Minibinder mutations against a Bacillales DUF7147 domain-containing protein

This site mixes exposed hydrocarbon with charged and polar groups along helices, loops and strands. A binder has to cover the greasy surface without stranding polar groups away from both water and partners. The target is a DUF7147 domain-containing protein from Bacillales, possibly just one domain of it, and the binder has 73 residues. Every structure and outcome here is a model's prediction, not an experimental measurement.

Target sequence: MPQQFIELGEGYGDVYELLEIIKTNQERFHQAFILTSTKEDKKVISLAVAFKPVGESKFMPIYICREGIPYHDEQPTKRQKMFEAQIEQLDRKAVVVEIKHSSIFSESKLFYQYLIGILRLNNYIPALA

Starting binder: SSERIRELAEEFGDLFKDDAKKLGNDNFTEDEVKALARSFREFDGDGFLNGFSGFDDDEFDLFVDIFVRRFLQ

The two are predicted to dock like this:
Amino acid sequence: MPQQFIELGEGYGDVYELLEIIKTNQERFHQAFILTSTKEDKKVISLAVAFKPVGESKFMPIYICREGIPYHDEQPTKRQKMFEAQIEQLDRKAVVVEIKHSSIFSESKLFYQYLIGILRLNNYIPALA
Amino acid sequence: SSERIRELAEEFGDLFKDDAKKLGNDNFTEDEVKALARSFREFDGDGFLNGFSGFDDDEFDLFVDIFVRRFLQ
Repeated sequence: MPQQFIELGEGYGDVYELLEIIKTNQERFHQAFILTSTKEDKKVISLAVAFKPVGESKFMPIYICREGIPYHDEQPTKRQKMFEAQIEQLDRKAVVVEIKHSSIFSESKLFYQYLIGILRLNNYIPALA
Repeated sequence: SSERIRELAEEFGDLFKDDAKKLGNDNFTEDEVKALARSFREFDGDGFLNGFSGFDDDEFDLFVDIFVRRFLQ
């Protein structure tokens, strides 16, 4: 089953949009992710949620707030806490995945193809049949 | 271009090799790695859905060959 990333933003006001999407589509929830990475020598977090396809749709949408939330090993930011709390309301827990940096990820399509590959390799999303 | 295909295949091969090792999984057969690489060019009935959709079949075959060699070395 193919996946498609839908970028909402870098994790500022778009985090609220992500939370609303989770609330509105709870019945199709598949998996939530906290993706840790390095951007410009700073550790950052992406927040993402994969949903089951709608109706006859042939793809799994994955909504993402990309790499705009600071990573703090002592204390999560308010935005990360809000995300985790929303996922806990579903009796679920976000999976933490460390992702690598590459200069090719300046092209968003390559970045998202890498993410799809990593999430499939870890069995967090379905592979193609 | 073949230069860009080689760069992408080598970089992706290295990235996924390292991630497979982190999982403790070093039992991939050549056919399994080919299947992984082939999945990068997904199809939705109207065309490809990702950044590999610009490759023709020969270009993508080259990508797969290099990726598999890099992943398994």

Step 1. K22->V, in the binder's first helix, is predicted to impair binding greatly relative to the starting design. The lysine forms a salt bridge with target E98, despite lying near the like-charged target K100. Valine is short, uncharged and less suited to a helix, any of which could matter. The variant has no reliable pose, and the starting design remains the current lead.

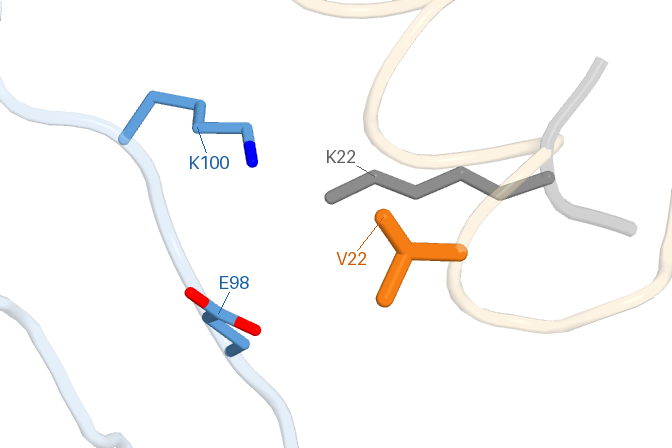
K22->V beside target E98 and K100, with the old side chain gray, the new one orange and target residues blue. In every panel, a dashed line is a polar contact in that particular model; the text goes by what most predictions agree on, which may be fewer bonds.

Step 2. N25->K, in a binder loop, is predicted to improve binding. The asparagine has no consistent partner, whereas lysine hydrogen-bonds to the backbone of target L121, probably thanks to its longer reach. This variant becomes the current lead.

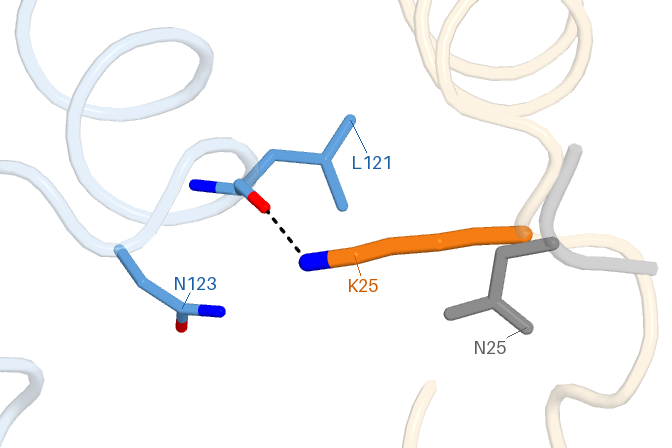
N25->K near target L121 and N123.

Step 3. Together, L15->M in the first helix and K25->L are predicted to impair binding. Binder L15 rests against target K100, F105 and Y114; methionine keeps only the first two. Leucine at 25 touches target L121 but cannot supply the side-chain hydrogen bond. Binder F12 gains target Y114, while binder L8 loses target I104 and binder E11 loses target S102. Either mutation could be responsible, and neither is kept.

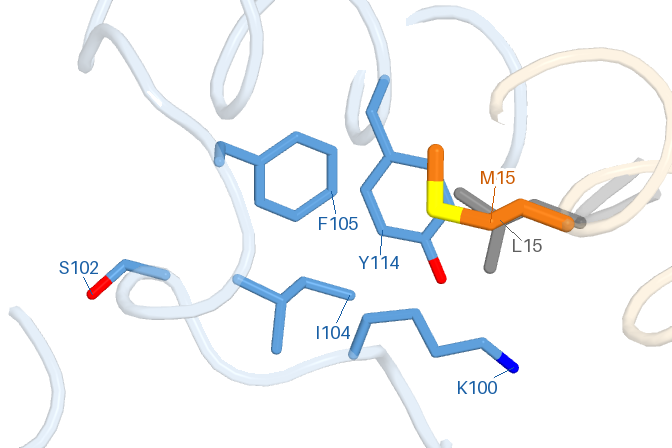
L15->M with target K100, I104, F105 and Y114.

Step 4. The combination F12->Q, L15->K and F52->I is predicted to impair binding severely. In the current lead, F12 on the first helix covers target I104 and L110, and loop residue F52 meets target L110 and Q113. The variant cannot be placed with confidence. Polar groups at 12 and 15 plausibly suit this oily patch poorly, but their effects cannot be separated from the lost ring at 52. The current lead stands.

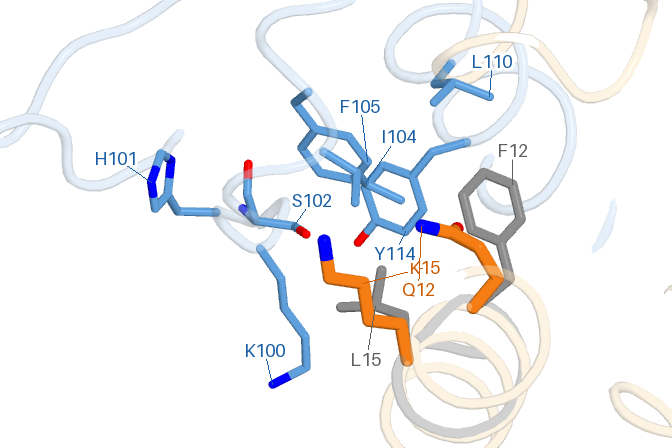
L15->K and F12->Q, overlaid on the earlier design's pose, near target K100, I104, F105, L110 and Y114.

Step 5. F12->N with F40->I is predicted to impair binding greatly. The mutations remove the ring covering target I104 and L110, and a second-helix ring lying against target Q113. No dependable pose emerges. A small amide at 12 probably covers nonpolar surface badly, though F40->I may contribute. Both are dropped.

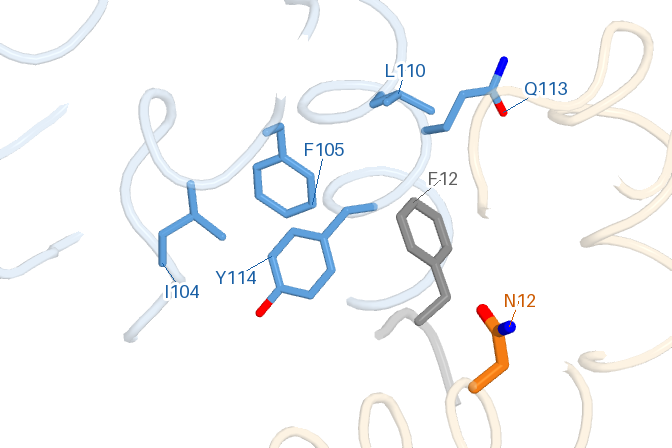
F12->N near target I104, L110 and Y114.

Step 6. R4->E, early in the first helix, and the loop mutation D46->N are predicted to impair binding sharply. Binder R4 pairs with target E107; glutamate brings a like charge and finds no stable contact. Residue 46 goes from no regular partner to grazing target F59. Binder F12 gains target Y114, and binder D18 leaves target K100. Charge reversal is the likelier cause, although it is not tested alone. The current lead is unchanged.

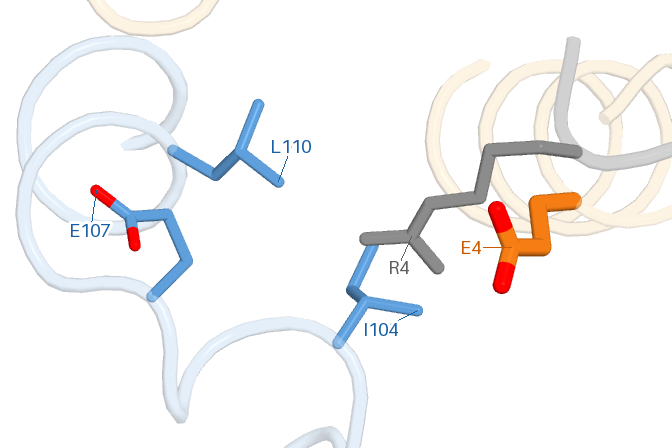
R4->E near target E107.

Step 7. R4->H with the loop mutation F48->Y is predicted to impair binding. Histidine, shorter than arginine and mostly neutral, loses the salt bridge to target E107. Either ring at 48 sits against target Q4, so the missing charge pair is the more apparent explanation. The pair is not carried forward.

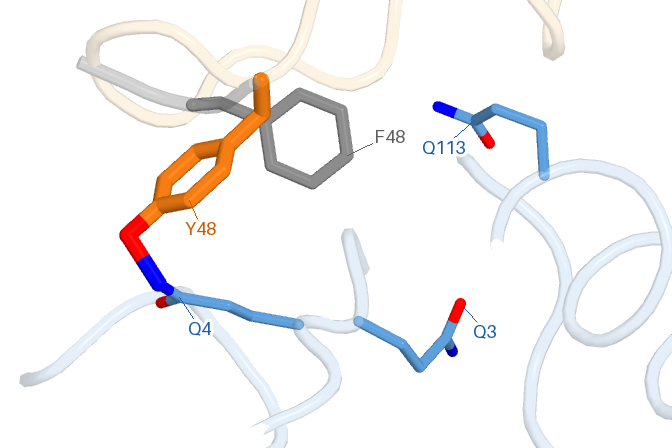
F48->Y beside target Q3 and Q4.

Step 8. D19->E in the first helix and E42->D in a loop are predicted to improve binding greatly. Binder D19 hydrogen-bonds to target Y114 and touches target I118. Glutamate, one methylene longer, lies against target I118 and L121 and hydrogen-bonds to target N122 instead. The shorter acid at 42 retains target P2, L128 and the salt bridge to target R120.

Elsewhere, binder F12 gains target Y114 and binder D18 leaves target K100. Binder K22 loses both its salt bridge to target E98 and its closeness to target K100, so that bridge appears dispensable here. The new contacts point toward E19, without isolating it. Both mutations enter the current lead.

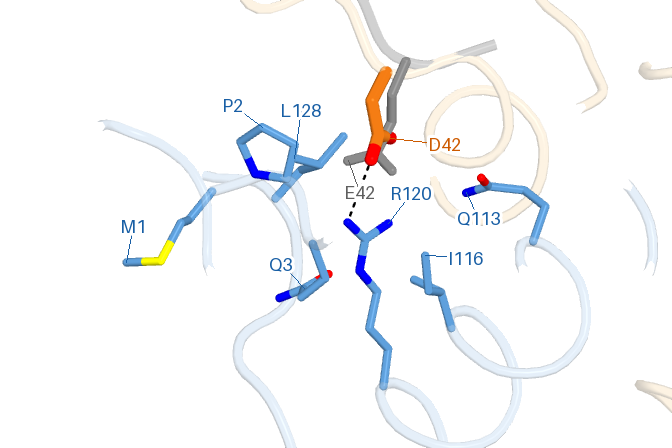
E42->D with target P2, R120 and L128.

Step 9. D18->H in the first helix, with F28->W and G54->D in loops, is predicted to improve binding. Histidine settles against target K100, where the aspartate no longer has a steady contact. Tryptophan offers a broader ring to target L121, which phenylalanine also touches. Residue 54 has no lasting target contact in either form. Binder K22 gains a hydrogen bond to the backbone of target E98, while binder S39 leaves target L128. No single mutation can be credited, and all three join the current lead.

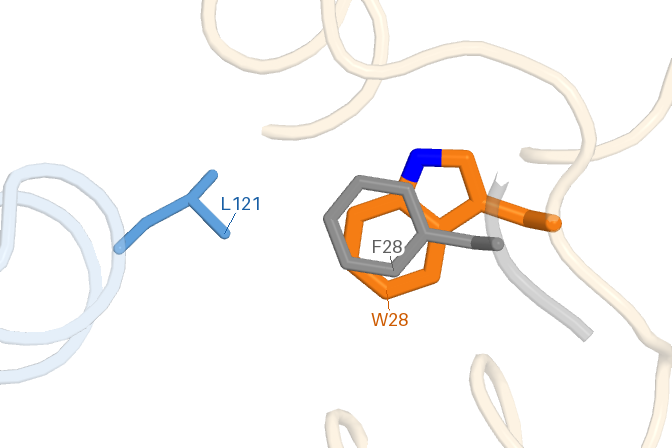
F28->W beside target L121.

Step 10. F16->L and E19->V, both in the first helix, are predicted to impair binding greatly. Binder F16 lies across target Y114, G117 and I118; leucine keeps these and adds target L121. Valine at 19 retains target L121 but loses target I118 and the hydrogen bond to target N122. Binder F12, H18 and K22 also lose contacts with target I104, K100 and E98, respectively. New contacts from binder F12 and S39 apparently do not compensate. Both mutations are discarded.

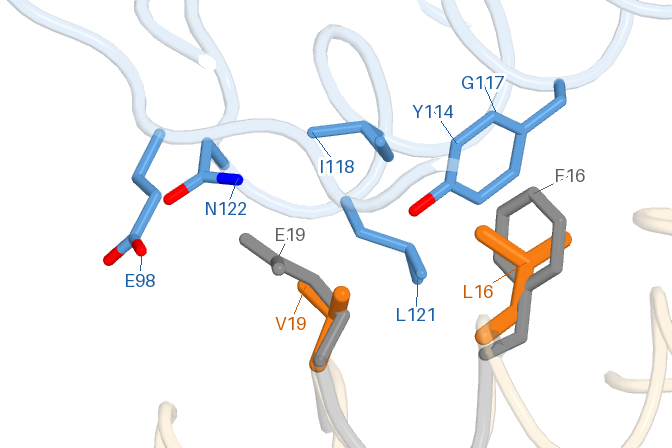
F16->L and E19->V near target Y114, G117, I118, L121 and N122.

Step 11. The set F12->T, W28->M and D42->V is predicted to impair binding severely. Where binder F12 packs against target I104 and Y114, threonine only brushes target I104 and F105. Methionine at 28 scarcely reaches target L121, and valine at 42 only skims target P2 and L128. Binder R4, L8 and H18 lose contacts too, although binder K25 and S39 gain some. Shrinking two aromatic side chains plausibly loosens the interface. The current lead is retained.

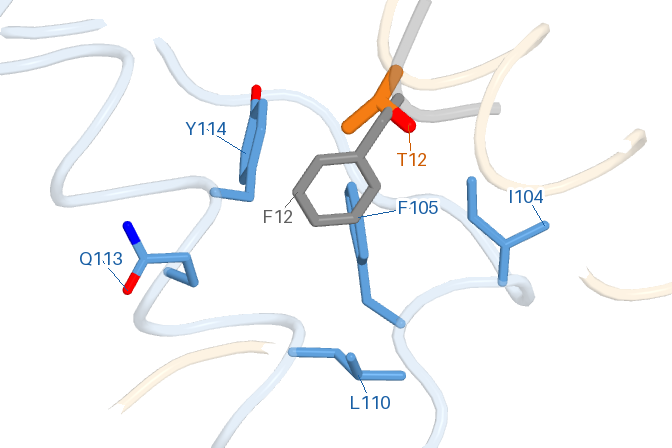
F12->T near target I104, F105 and Y114.

Step 12. F16->D, with the loop mutations D42->L and F43->Y, is predicted to impair binding greatly. In the current lead, binder D42 touches target L128 and binder F43 touches target P2. The variant yields no trustworthy pose. Burying a carboxylate where F16 meets target Y114, G117 and I118 is probably costly, but the other mutations may share the blame. None is kept.

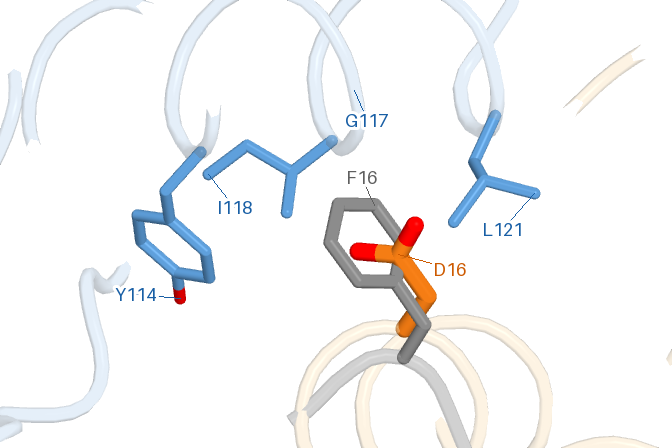
F16->D near target Y114, G117 and I118.

Step 13. On its own, F16->P is predicted to impair binding severely. Proline removes the ring spanning target Y114, G117 and I118, and lacks the backbone NH that a helix needs. With no reliable pose, lost packing cannot be distinguished from a distorted helix. F16 stays.

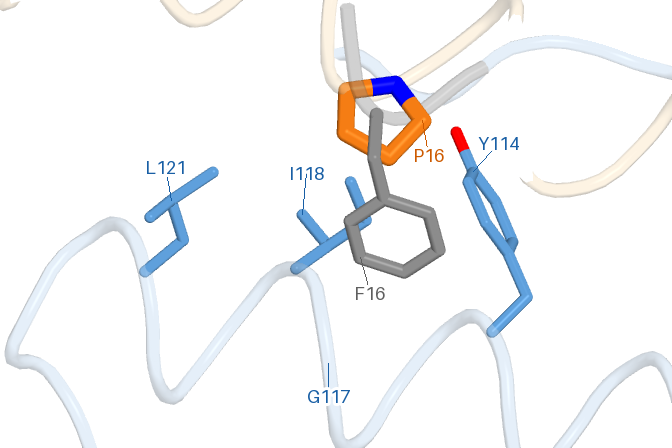
F16->P, overlaid on the earlier design's pose, near target Y114, G117 and I118.

Step 14. F16->Y is predicted to impair binding. Tyrosine keeps the ring's three packing partners and adds hydrogen bonds to the backbone of target Q113 and Y114, while binder F12 gains target L110. The contacts do not explain the result. Perhaps burying the hydroxyl costs more than its bonds repay. The current lead keeps phenylalanine.

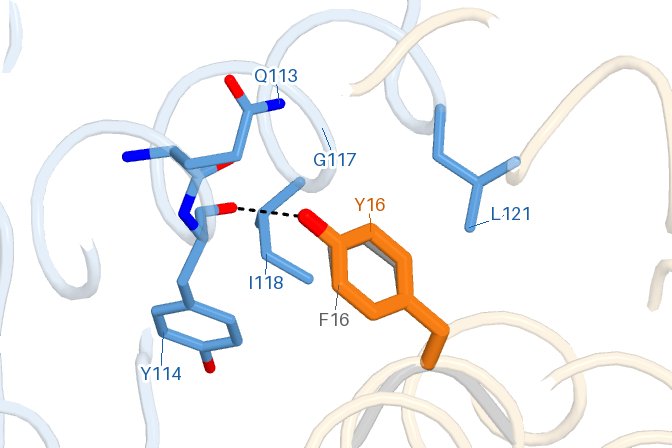
F16->Y with target Q113, Y114, G117 and I118.

Step 15. F40->Y, F43->Y and D54->N together are predicted to impair binding. Tyrosine at 40 keeps target Q113 and adds target G117, but tyrosine at 43 only grazes target P2, which phenylalanine packs against. Residue 54 still has no regular partner, and binder F12 gains target L110 and Q113. Weaker packing at 43 may contribute, though the cause is unresolved. All three are dropped.

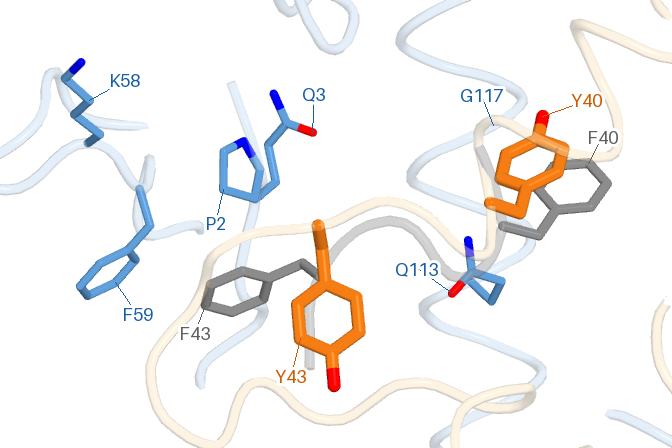
F43->Y and F40->Y near target P2, Q113 and G117.

Step 16. The loop mutations D42->G, F48->Y and L49->H are predicted to leave binding about the same. Glycine gives up target L128, tyrosine keeps target Q4 and adds target F59, and histidine replaces leucine against target K109. These positions seem tolerant, unless gains and losses cancel. The current lead stays.

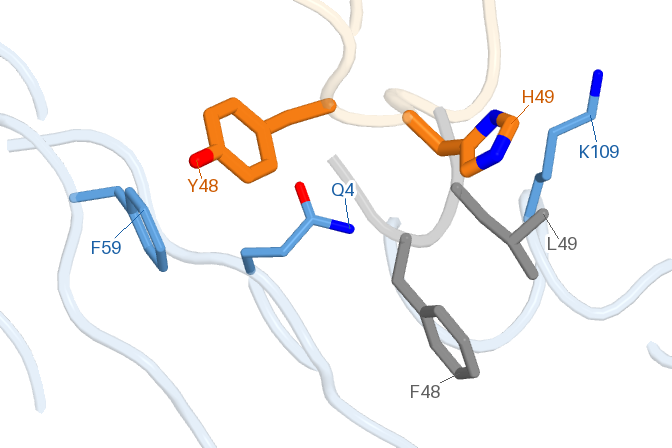
F48->Y and L49->H near target Q4, F59 and K109, with the old binder overlaid on the new pose.

The best design is the one from step 9, carrying D18->H, D19->E, N25->K, F28->W, E42->D and G54->D. Its modelled interface is confident, and it is predicted to bind far better than the start.

Final binder: SSERIRELAEEFGDLFKHEAKKLGKDNWTEDEVKALARSFRDFDGDGFLNGFSDFDDDEFDLFVDIFVRRFLQ

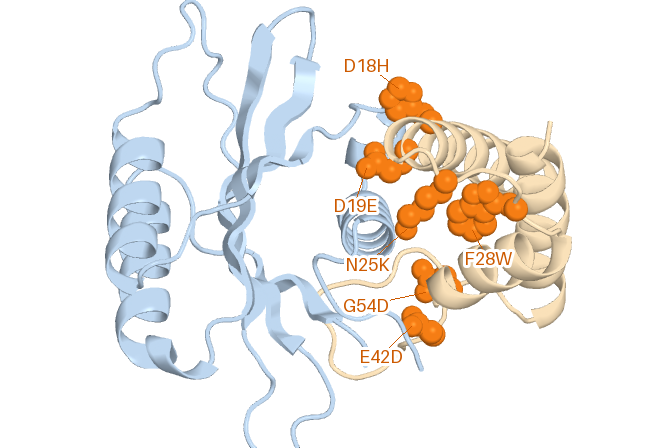
The final complex, with the target pale blue, the binder pale orange and side chains that differ from the start as orange spheres.

The predictions favor a binder whose first helix lays L8, F12, L15, F16 and L23 along the target's nonpolar stretch of I104, F105, L110, Y114, I118 and L121. The clearest preference is phenylalanine at binder position 16, where even tyrosine fares worse. An aromatic ring at 12 and leucine at 15 also appear preferred, though their replacements are only tested in combinations. Binder W28, F40, F43 and F52 extend the packing.

Around this core, the predictions favor long polar binder side chains: R4 for target E107, E19 for target N122, and K22 and K25 for the backbone of target E98 and L121. Binder positions 42, 48 and 49 look more forgiving. They argue against small or polar residues in the core, proline in the first helix, an acid facing target E107, and swapping those long polar side chains for aliphatic ones.